# Variants of an antibody Fv against a nonstructural protein

Target, a nonstructural protein (possibly a single domain of it): MSNQVLVSIFDHAVGVYTPAMCVPAESVAIRSFQSEIRRVDPDNLLHTNKEDFTLYRVGEFDLDTGSVITNDPRVLIHGRDVMHVVFPAPDKSGSYGGTTAD

Starting Fv, numbered sequentially along each chain: VH: QVQLVQSGAEVKKPGASVKVSCKAFGETFTYFLIHWVRQAPGQGLEWVGWINPEFGNTNYAQKFQGRVTMTRDTSISTAYMELSRLRSDDTAVYYCARGGKFMSKFDIWGQGTMVTVSS VL: DIQMTQSPSSVSASVGDRVTIACRASESVSYYFNWYQQRPGKAPQLLIYAATRLRSGVPSRFSGSGSGTDFTLTINSLQPEDFATYYCQQTGSTPPTFGGGTKLEIK

Computed backbone of the complex, before any changes:
Amino acid sequence: MSNQVLVSIFDHAVGVYTPAMCVPAESVAIRSFQSEIRRVDPDNLLHTNKEDFTLYRVGEFDLDTGSVITNDPRVLIHGRDVMHVVFPAPDKSGSYGGTTAD
Amino acid sequence: QVQLVQSGAEVKKPGASVKVSCKAFGETFTYFLIHWVRQAPGQGLEWVGWINPEFGNTNYAQKFQGRVTMTRDTSISTAYMELSRLRSDDTAVYYCARGGKFMSKFDIWGQGTMVTVSS
Amino acid sequence: DIQMTQSPSSVSASVGDRVTIACRASESVSYYFNWYQQRPGKAPQLLIYAATRLRSGVPSRFSGSGSGTDFTLTINSLQPEDFATYYCQQTGSTPPTFGGGTKLEIK
């Protein structure tokens, strides 16, 4: 059985962590954090105030024993480092969205 | 904005199962969690669980563990909640709701699906 | 599980009145706390999130205050459309839990 990763988001503006959550891997948490930041919504603080937030790993949860194993919080990604992704216009050319030198 | 549209009312006998659907429109389905919340007639709100449509992982309230299964089909932007071994006290309106992946506020709700369990 | 104790269970008020609804969490939930309005026969709708933040499109007569364990929803200058049931919710701990509701009736 694989352990779950415990993650939390630190809100630098308020000085608190969000409730911890289990994810199957650090990469799952990182991608979810990026997706939430990119979700355009005036009521989504992760989008509107991304510079205030940092995703941390805070431990593991052992699925076999129910044990929580803590660690000193370790940065996975800062909100400020999540780049806004602008999707290309519908008229893409080339097979893999390639850039062609003119 | 996101709109959530649920399947129609269901009448079931005790011991049966029910599967309620929740179809998302308007935003990328994999960008948020789908929560399920139920409300018995004349009663308050009770959280059942959530599914993350991106990865299919779930979290269920302890009360429903072993009886509820949440799934999704990303190709049609639809989440499902199946509740088995139905009892009369499972009679309720079942809502799906959108929540953020890290901080849950339920800002978009489906219209609700009435599930009636009676002999 | 964090118990949410909501009071009063019902209130009668007139249009134009100021109404205050209280909610207490059995443990601190910091600011991970929301208010919902539910009109008869309808799904709940989010009013306030993060304890004090008014959802876009919700009228400014609604306000939320508090943090930790004690939270308040205030409706200034009550309108006929505010006749509904109001629920508090914590999301600071799994499972998220709701208060028992406050039914607001118009005199």
């Amino acid at each position: 059985m694989s352990n779950q990763v415990l993650v939390s988001i630190f809100d630098h503006a308020v000085g608190v962590y969000t409730p911890a959550m289990c994810v199957p891997a650090e990469s799952v948490a990182i991608r979810s954090f990026q997706s939430e930041i990119r979700r355009v919504d005036p009521d989504n603080l992760l989008h509107t105030n991304k510079e205030d937030f940092t995703l941390y790993r805070v431990g593991e949860f052992d699925l076999d024993t129910g044990s929580v194993i803590t660690n000193d919080p370790r940065v996975l990604i800062h909100g400020r480092d999540v780049m806004h992704v602008v999707f290309p216009a519908p008229d893409k050319s080339g097979s893999y969205g390639g850039t062609t030198a003119d | 904005q996101v709109q959530l549209v649920q399947s129609g009312a269901e009448v079931k006998k005790p011991g049966a199962s029910v599967k309620v659907s929740c179809k998302a429109f308007g935003e990328t389905f994999t960008y948020f969690l789908i929560h399920w919340v139920r409300q018995a007639p004349g009663q308050g709100l009770e959280w059942v669980g959530w599914i993350n449509p991106e990865f299919g992982n779930t979290n269920y309230a302890q009360k429903f563990q072993g009886r509820v299964t949440m799934t999704r089909d990303t190709s049609i932007s639809t989440a499902y909640m199946e509740l088995s071994r139905l009892r009369s006290d499972d009679t309720a309106v079942y809502y799906c709701a959108r929540g953020g992946k890290f901080m849950s506020k339920f800002d978009i709700w489906g219209q609700g699906t009435m599930v009636t369990v009676s002999s | 599980d964090i118990q949410m104790t909501q009071s009063p269970s019902s209130v009668s008020a007139s249009v134009g009145d100021r109404v205050t609804i209280a909610c207490r969490a059995s443990e601190s939930v910091s600011y991970y706390f929301n208010w919902y309005q539910q009109r008869p026969g309808k799904a709940p709708q989010l009013l306030i999130y993060a304890a004090t933040r008014l959802r876009s499109g919700v009228p400014s007569r609604f306000s939320g205050s508090g943090s930790g364990t004690d939270f308040t929803l205030t409706i200034n200058s009550l309108q006929p459309e505010d006749f509904a049931t109001y629920y508090c919710q914590q999301t600071g701990s799994t499972p998220p839990t709701f208060g028992g509701g406050t039914k607001l009736e118009i005199k």

All structures and outcomes described here were predicted by computation, and none was tested in an experiment.

## The CDR-H3 pocket and the light-chain contacts

Trial 1 changed F to Y at position 102 of the heavy chain (H: and L: mark the binder's heavy and light chains; target residues have no prefix). H:F102, in CDR-H3, lay in a largely hydrophobic pocket formed by I9, M21, S32, F33, L46 and L55. Predicted binding was essentially unchanged, so the starting design remained the template, the best design so far and the basis for the next edit. The tyrosine kept most of the packing, lost L46 and hydrogen-bonded to the backbone of A29, while other heavy-chain residues gained contacts with S35, E36 and R39. The pocket apparently accommodated a hydroxyl without net benefit.

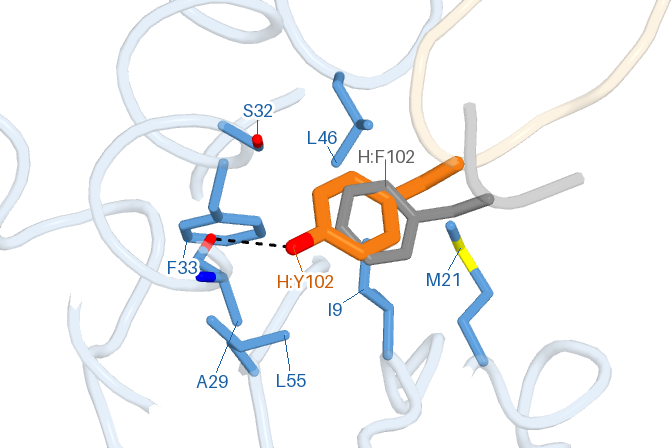
F to Y at position H:102 among target residues including I9, M21, A29 and F33, with the old side chain gray, the new one orange and the target's residues blue. Dashes in these pictures mark polar contacts in a single prediction; some don't hold up in repeat predictions, and the text doesn't count them.

Trial 2 changed Y to R at position L:32, in CDR-L1, where the tyrosine rested against T18 and P19 and hydrogen-bonded to the T18 backbone. The variant was predicted to bind more weakly and was set aside. The arginine could not be placed reliably, so any explanation is tentative, but a flexible, charged side chain may be a poor substitute for a flat ring on this uncharged patch.

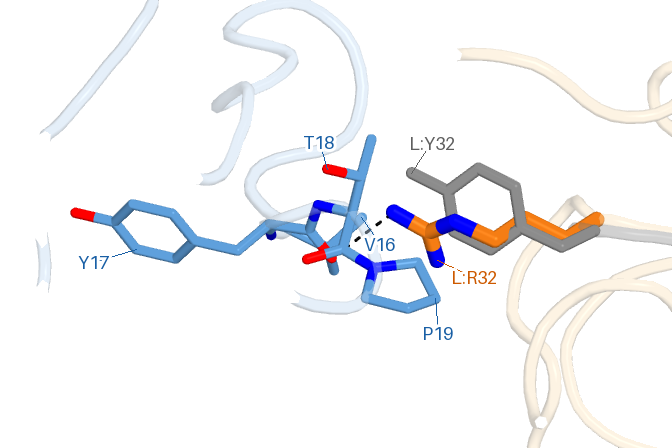
Y to R at position L:32, with target residues V16, Y17, T18 and P19.

Trial 3 changed S to F at position L:56, in CDR-L2. The serine hydrogen-bonded to D43 through both its side chain and its backbone. The calculation showed no clear preference, and the template was retained. The phenylalanine preserved the backbone bond and leaned against P42, which may have offset the loss of the hydroxyl's bond.

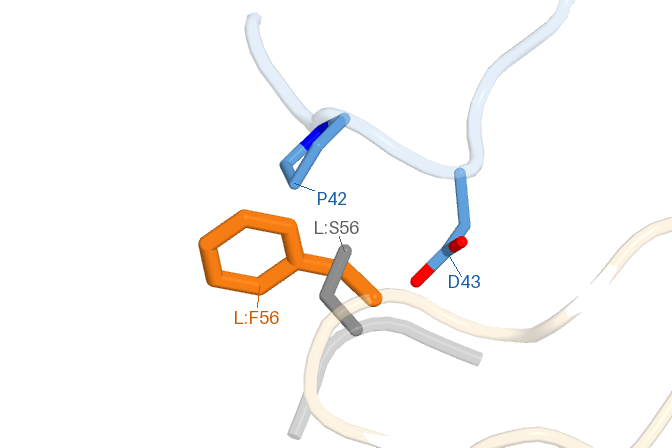
S to F at position L:56, beside target residues P42 and D43.

Trial 4 changed F to V at position H:102, replacing the ring that contacted I9, M21, S32, F33, L46 and L55. This variant was predicted to bind much more weakly and was dropped. No dependable position emerged for the valine. Its short, branched side chain probably could not fill the space that the ring had occupied.

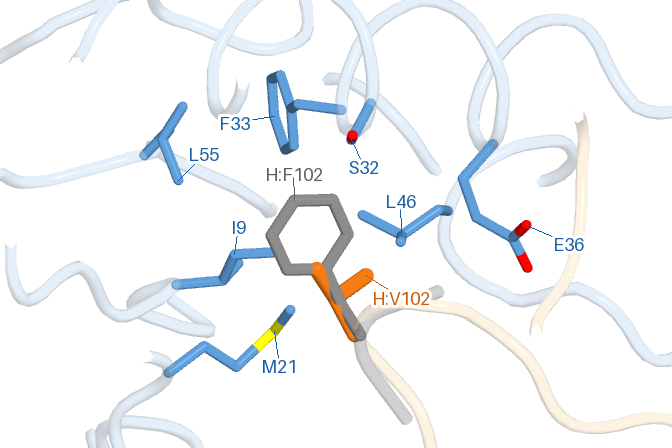
F to V at position H:102, with target residues including I9, M21, F33, L46 and L55.

## The surface around target prolines P19 and P24

Trial 5 changed G to S at position L:92, a CDR-L3 residue that only grazed P19. The edit was neutral in the calculation and was not carried forward. The serine likewise just brushed P19, suggesting that a side chain this small added neither useful packing nor a clash.

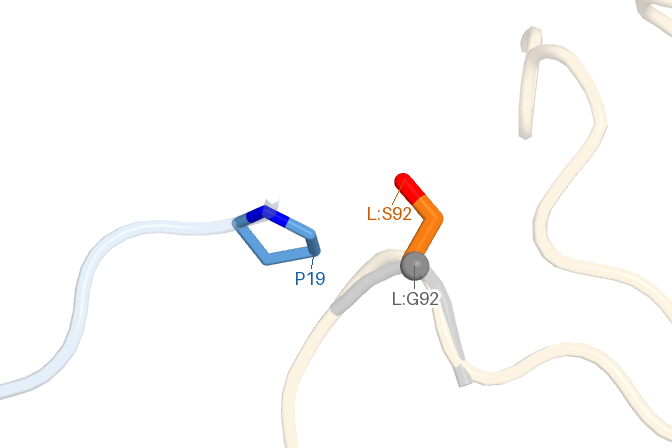
G to S at position L:92, near target residue P19.

Trial 6 changed N to Y at position H:57, in CDR-H2, where the asparagine made marginal contact with P24. Predicted binding stayed about level, and the template stood. The tyrosine did settle against P24, but the added contact evidently brought no net advantage.

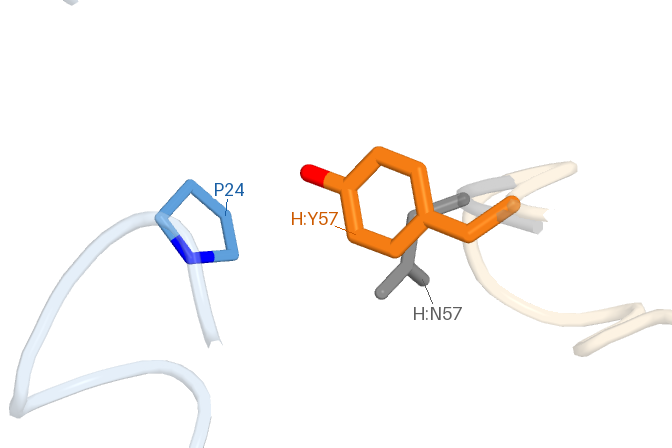
N to Y at position H:57, near target residue P24.

Trial 7 changed Y to F at position L:32, removing the hydroxyl from the residue that lay on T18 and P19 and bonded to the T18 backbone. The variant was predicted to bind more tightly and became the template. The phenylalanine lacked the hydrogen bond but contacted V16 as well as T18 and P19. Elsewhere, H:K101 lost contact with S32, and H:F102 with target L55. A hydroxyl must shed water to enter an interface, and its bond here may not have repaid that cost; the plain ring may also have seated better.

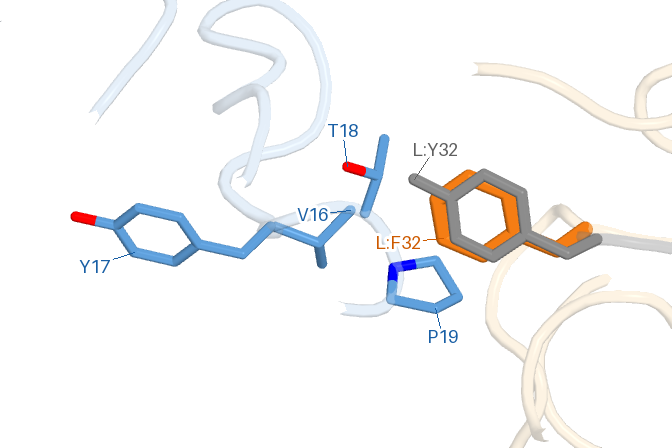
Y to F at position L:32, with target residues V16, Y17, T18 and P19.

## CDR-H3 at the D43 loop and in the pocket

Trial 8, on the template now carrying L:F32, changed K to S at position H:105. The lysine lay along D43 and hydrogen-bonded to its backbone. The calculation rated the two designs about equally, so the lysine stayed. The serine made no persistent contact with the target, which suggested that the lysine's interactions contributed little overall.

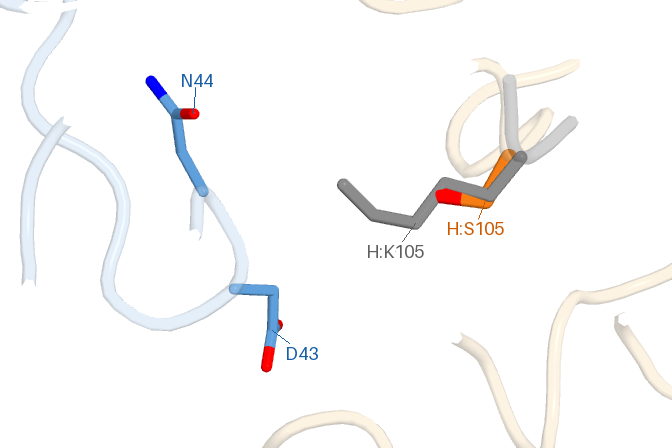
K to S at position H:105, beside target residues D43 and N44.

Trial 9 changed F to H at position H:102, whose ring in this template touched I9, M21, S32, F33 and L46. Predicted binding was comparable, and the edit was not adopted. The histidine kept those contacts, reached E36 and hydrogen-bonded to S32. Together with the tyrosine and valine variants, this implied that the pocket needed a flat aromatic ring and could tolerate some polarity in it.

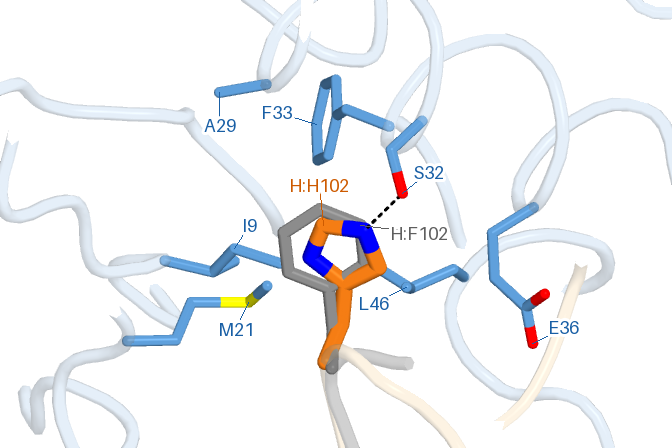
F to H at position H:102, with target residues including I9, M21, S32, F33 and E36.

## The light chain along V16–P19 and D43–L45

Trial 10 changed F to L at position L:32, where the ring covered V16, T18 and P19. The calculation disfavored the edit, and the phenylalanine was kept. The leucine held no stable target contact, although H:E54 gained a hydrogen bond to S32 and H:M103 gained packing against target L46. Hydrophobicity alone therefore seemed insufficient, perhaps because leucine lacks the broad face that an aromatic ring can lay against proline.

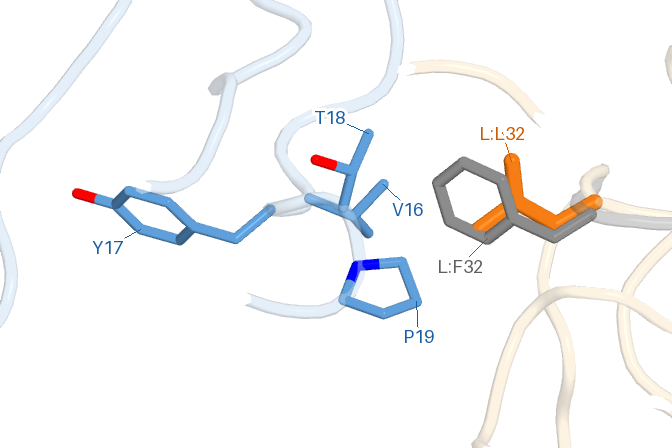
F to L at position L:32, with target residues V16, Y17, T18 and P19.

Trial 11 changed Y to W at position L:49. This framework tyrosine hydrogen-bonded to D43 and packed against both D43 and L45 of the target. The variant was predicted to bind more weakly, leaving the template unchanged. The tryptophan maintained the packing but not the hydrogen bond. That loss, or the extra bulk, probably outweighed new contacts of H:F102 with target L55 and of H:M103 with target L46.

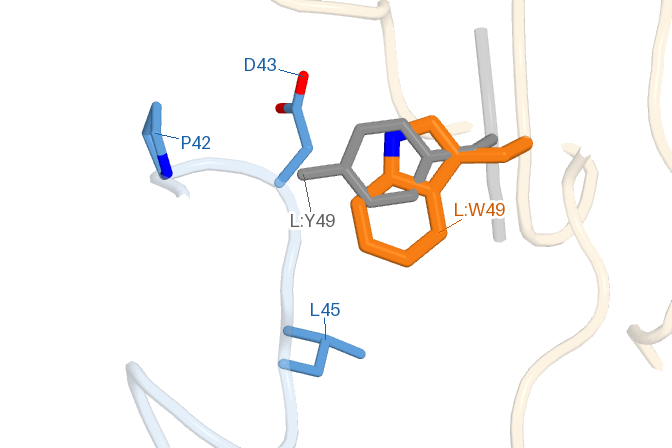
Y to W at position L:49, with target residues P42, D43 and L45.

## CDR-H1 at the rim

Trial 12 changed Y to D at position H:31. The tyrosine had rested on R39 in the starting design, but in the current template it only skimmed E36. The edit was favored by the calculation and joined L:F32 in the template. The aspartate made just a glancing contact with S35, so the contacts did not explain the gain. One possibility is that a small, charged residue suited this lightly engaged position better than a large ring.

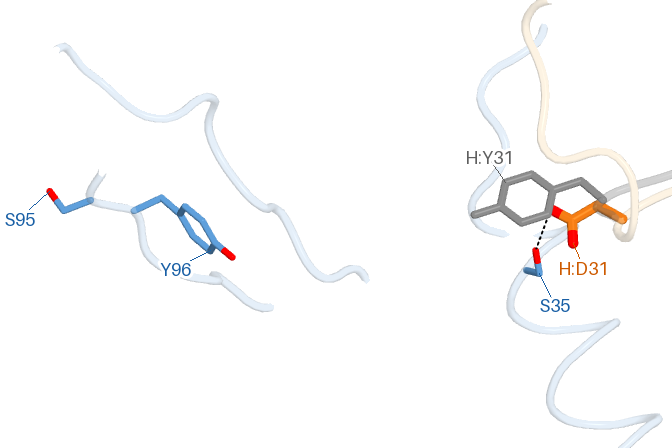
Y to D at position H:31, with target residues S35, S95 and Y96.

## CDR-L1 and the light-chain framework

Trial 13 changed F to T at position L:32, exchanging the ring on V16, T18 and P19 for a small polar side chain. The variant was predicted to bind more weakly and was not retained. The threonine formed no lasting contact with the target, though neighboring L:Y31 came to lie against T18. As with arginine and leucine, the likely deficit was the missing aromatic surface.

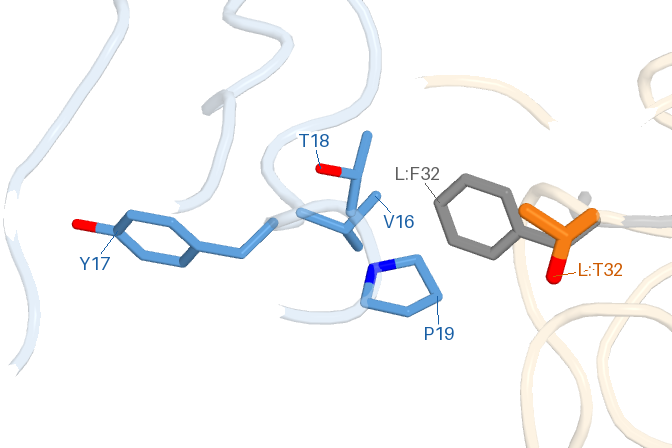
F to T at position L:32, with target residues V16, Y17, T18 and P19.

Trial 14 changed Y to K at position L:49, where the tyrosine bonded to D43 and lay against target D43 and L45. The calculation strongly disfavored this edit, and the tyrosine remained. The lysine touched both residues and formed a salt bridge with D43, but L:S56 lost its side-chain hydrogen bond to D43, and H:M103 its contact with target L45. The charge pair may not have repaid the cost of partly burying the lysine. Since tryptophan was also disfavored, the site seemed to prefer tyrosine's combination of ring and hydroxyl.

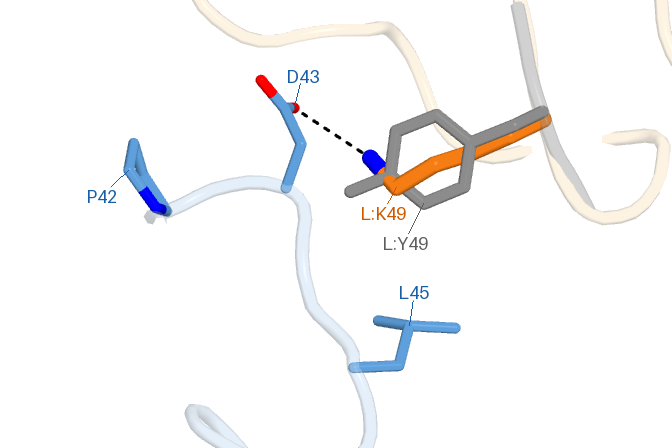
Y to K at position L:49, with target residues P42, D43 and L45.

## CDR-H2 beside P24 and V28

Trial 15 changed F to L at position H:55, where the phenylalanine contacted P24 and the helical residue V28. The variant was predicted to bind more tightly and became the template. The leucine retained only the P24 contact, so added packing at this position did not account for the result. A smaller hydrophobic side chain may have fitted this edge of the site with less strain.

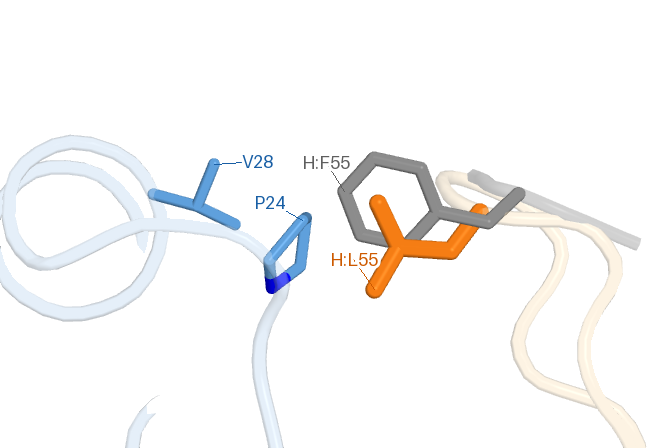
F to L at position H:55, with target residues P24 and V28.

## The interface as a whole

The design from trial 15 ranked highest in the series and was predicted to bind much more tightly than the starting Fv, with a confidently modelled interface. It carried Y to F at position L:32, Y to D at position H:31 and F to L at position H:55.

Final sequence: VH: QVQLVQSGAEVKKPGASVKVSCKAFGETFTDFLIHWVRQAPGQGLEWVGWINPELGNTNYAQKFQGRVTMTRDTSISTAYMELSRLRSDDTAVYYCARGGKFMSKFDIWGQGTMVTVSS VL: DIQMTQSPSSVSASVGDRVTIACRASESVSYFFNWYQQRPGKAPQLLIYAATRLRSGVPSRFSGSGSGTDFTLTINSLQPEDFATYYCQQTGSTPPTFGGGTKLEIK

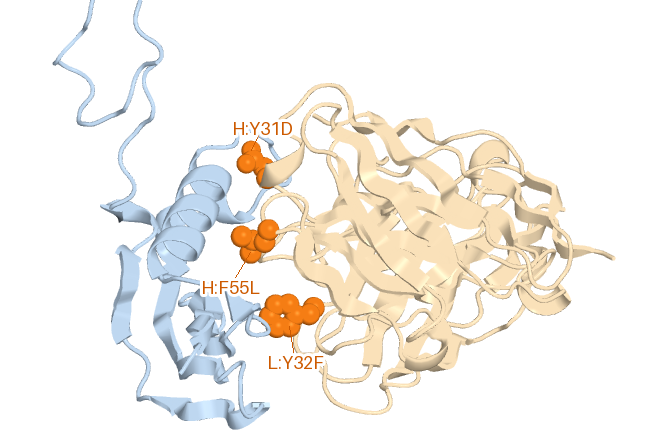
The whole final complex, with the target pale blue, the binder pale orange and the side chains that differ from the start shown as orange spheres.

The predictions favored an interface carried by three aromatic positions. At H:102, they favored a ring in the pocket lined by I9, M21, S32 and F33: phenylalanine, tyrosine and histidine were comparable, whereas valine was strongly disfavored. At L:32, phenylalanine over V16, T18 and P19 was preferred to tyrosine, and arginine, leucine and threonine were disfavored. At L:49, tyrosine, bonded to D43 and packed against target L45, was preferred to tryptophan and greatly preferred to lysine.

At the rim, the calculation favored aspartate at H:31 and leucine at H:55 over the larger aromatic residues, and was indifferent to the edits tried at H:57, H:105, L:56 and L:92. In the final model, L:Y31 also engaged D11, V14 and V16, and H:M103 packed against target T18, L46 and F53, but neither position was varied. Overall, the predictions argued against replacing the central rings with short or charged side chains, and against assuming that an extra hydrogen bond, salt bridge or packing contact would by itself improve a design.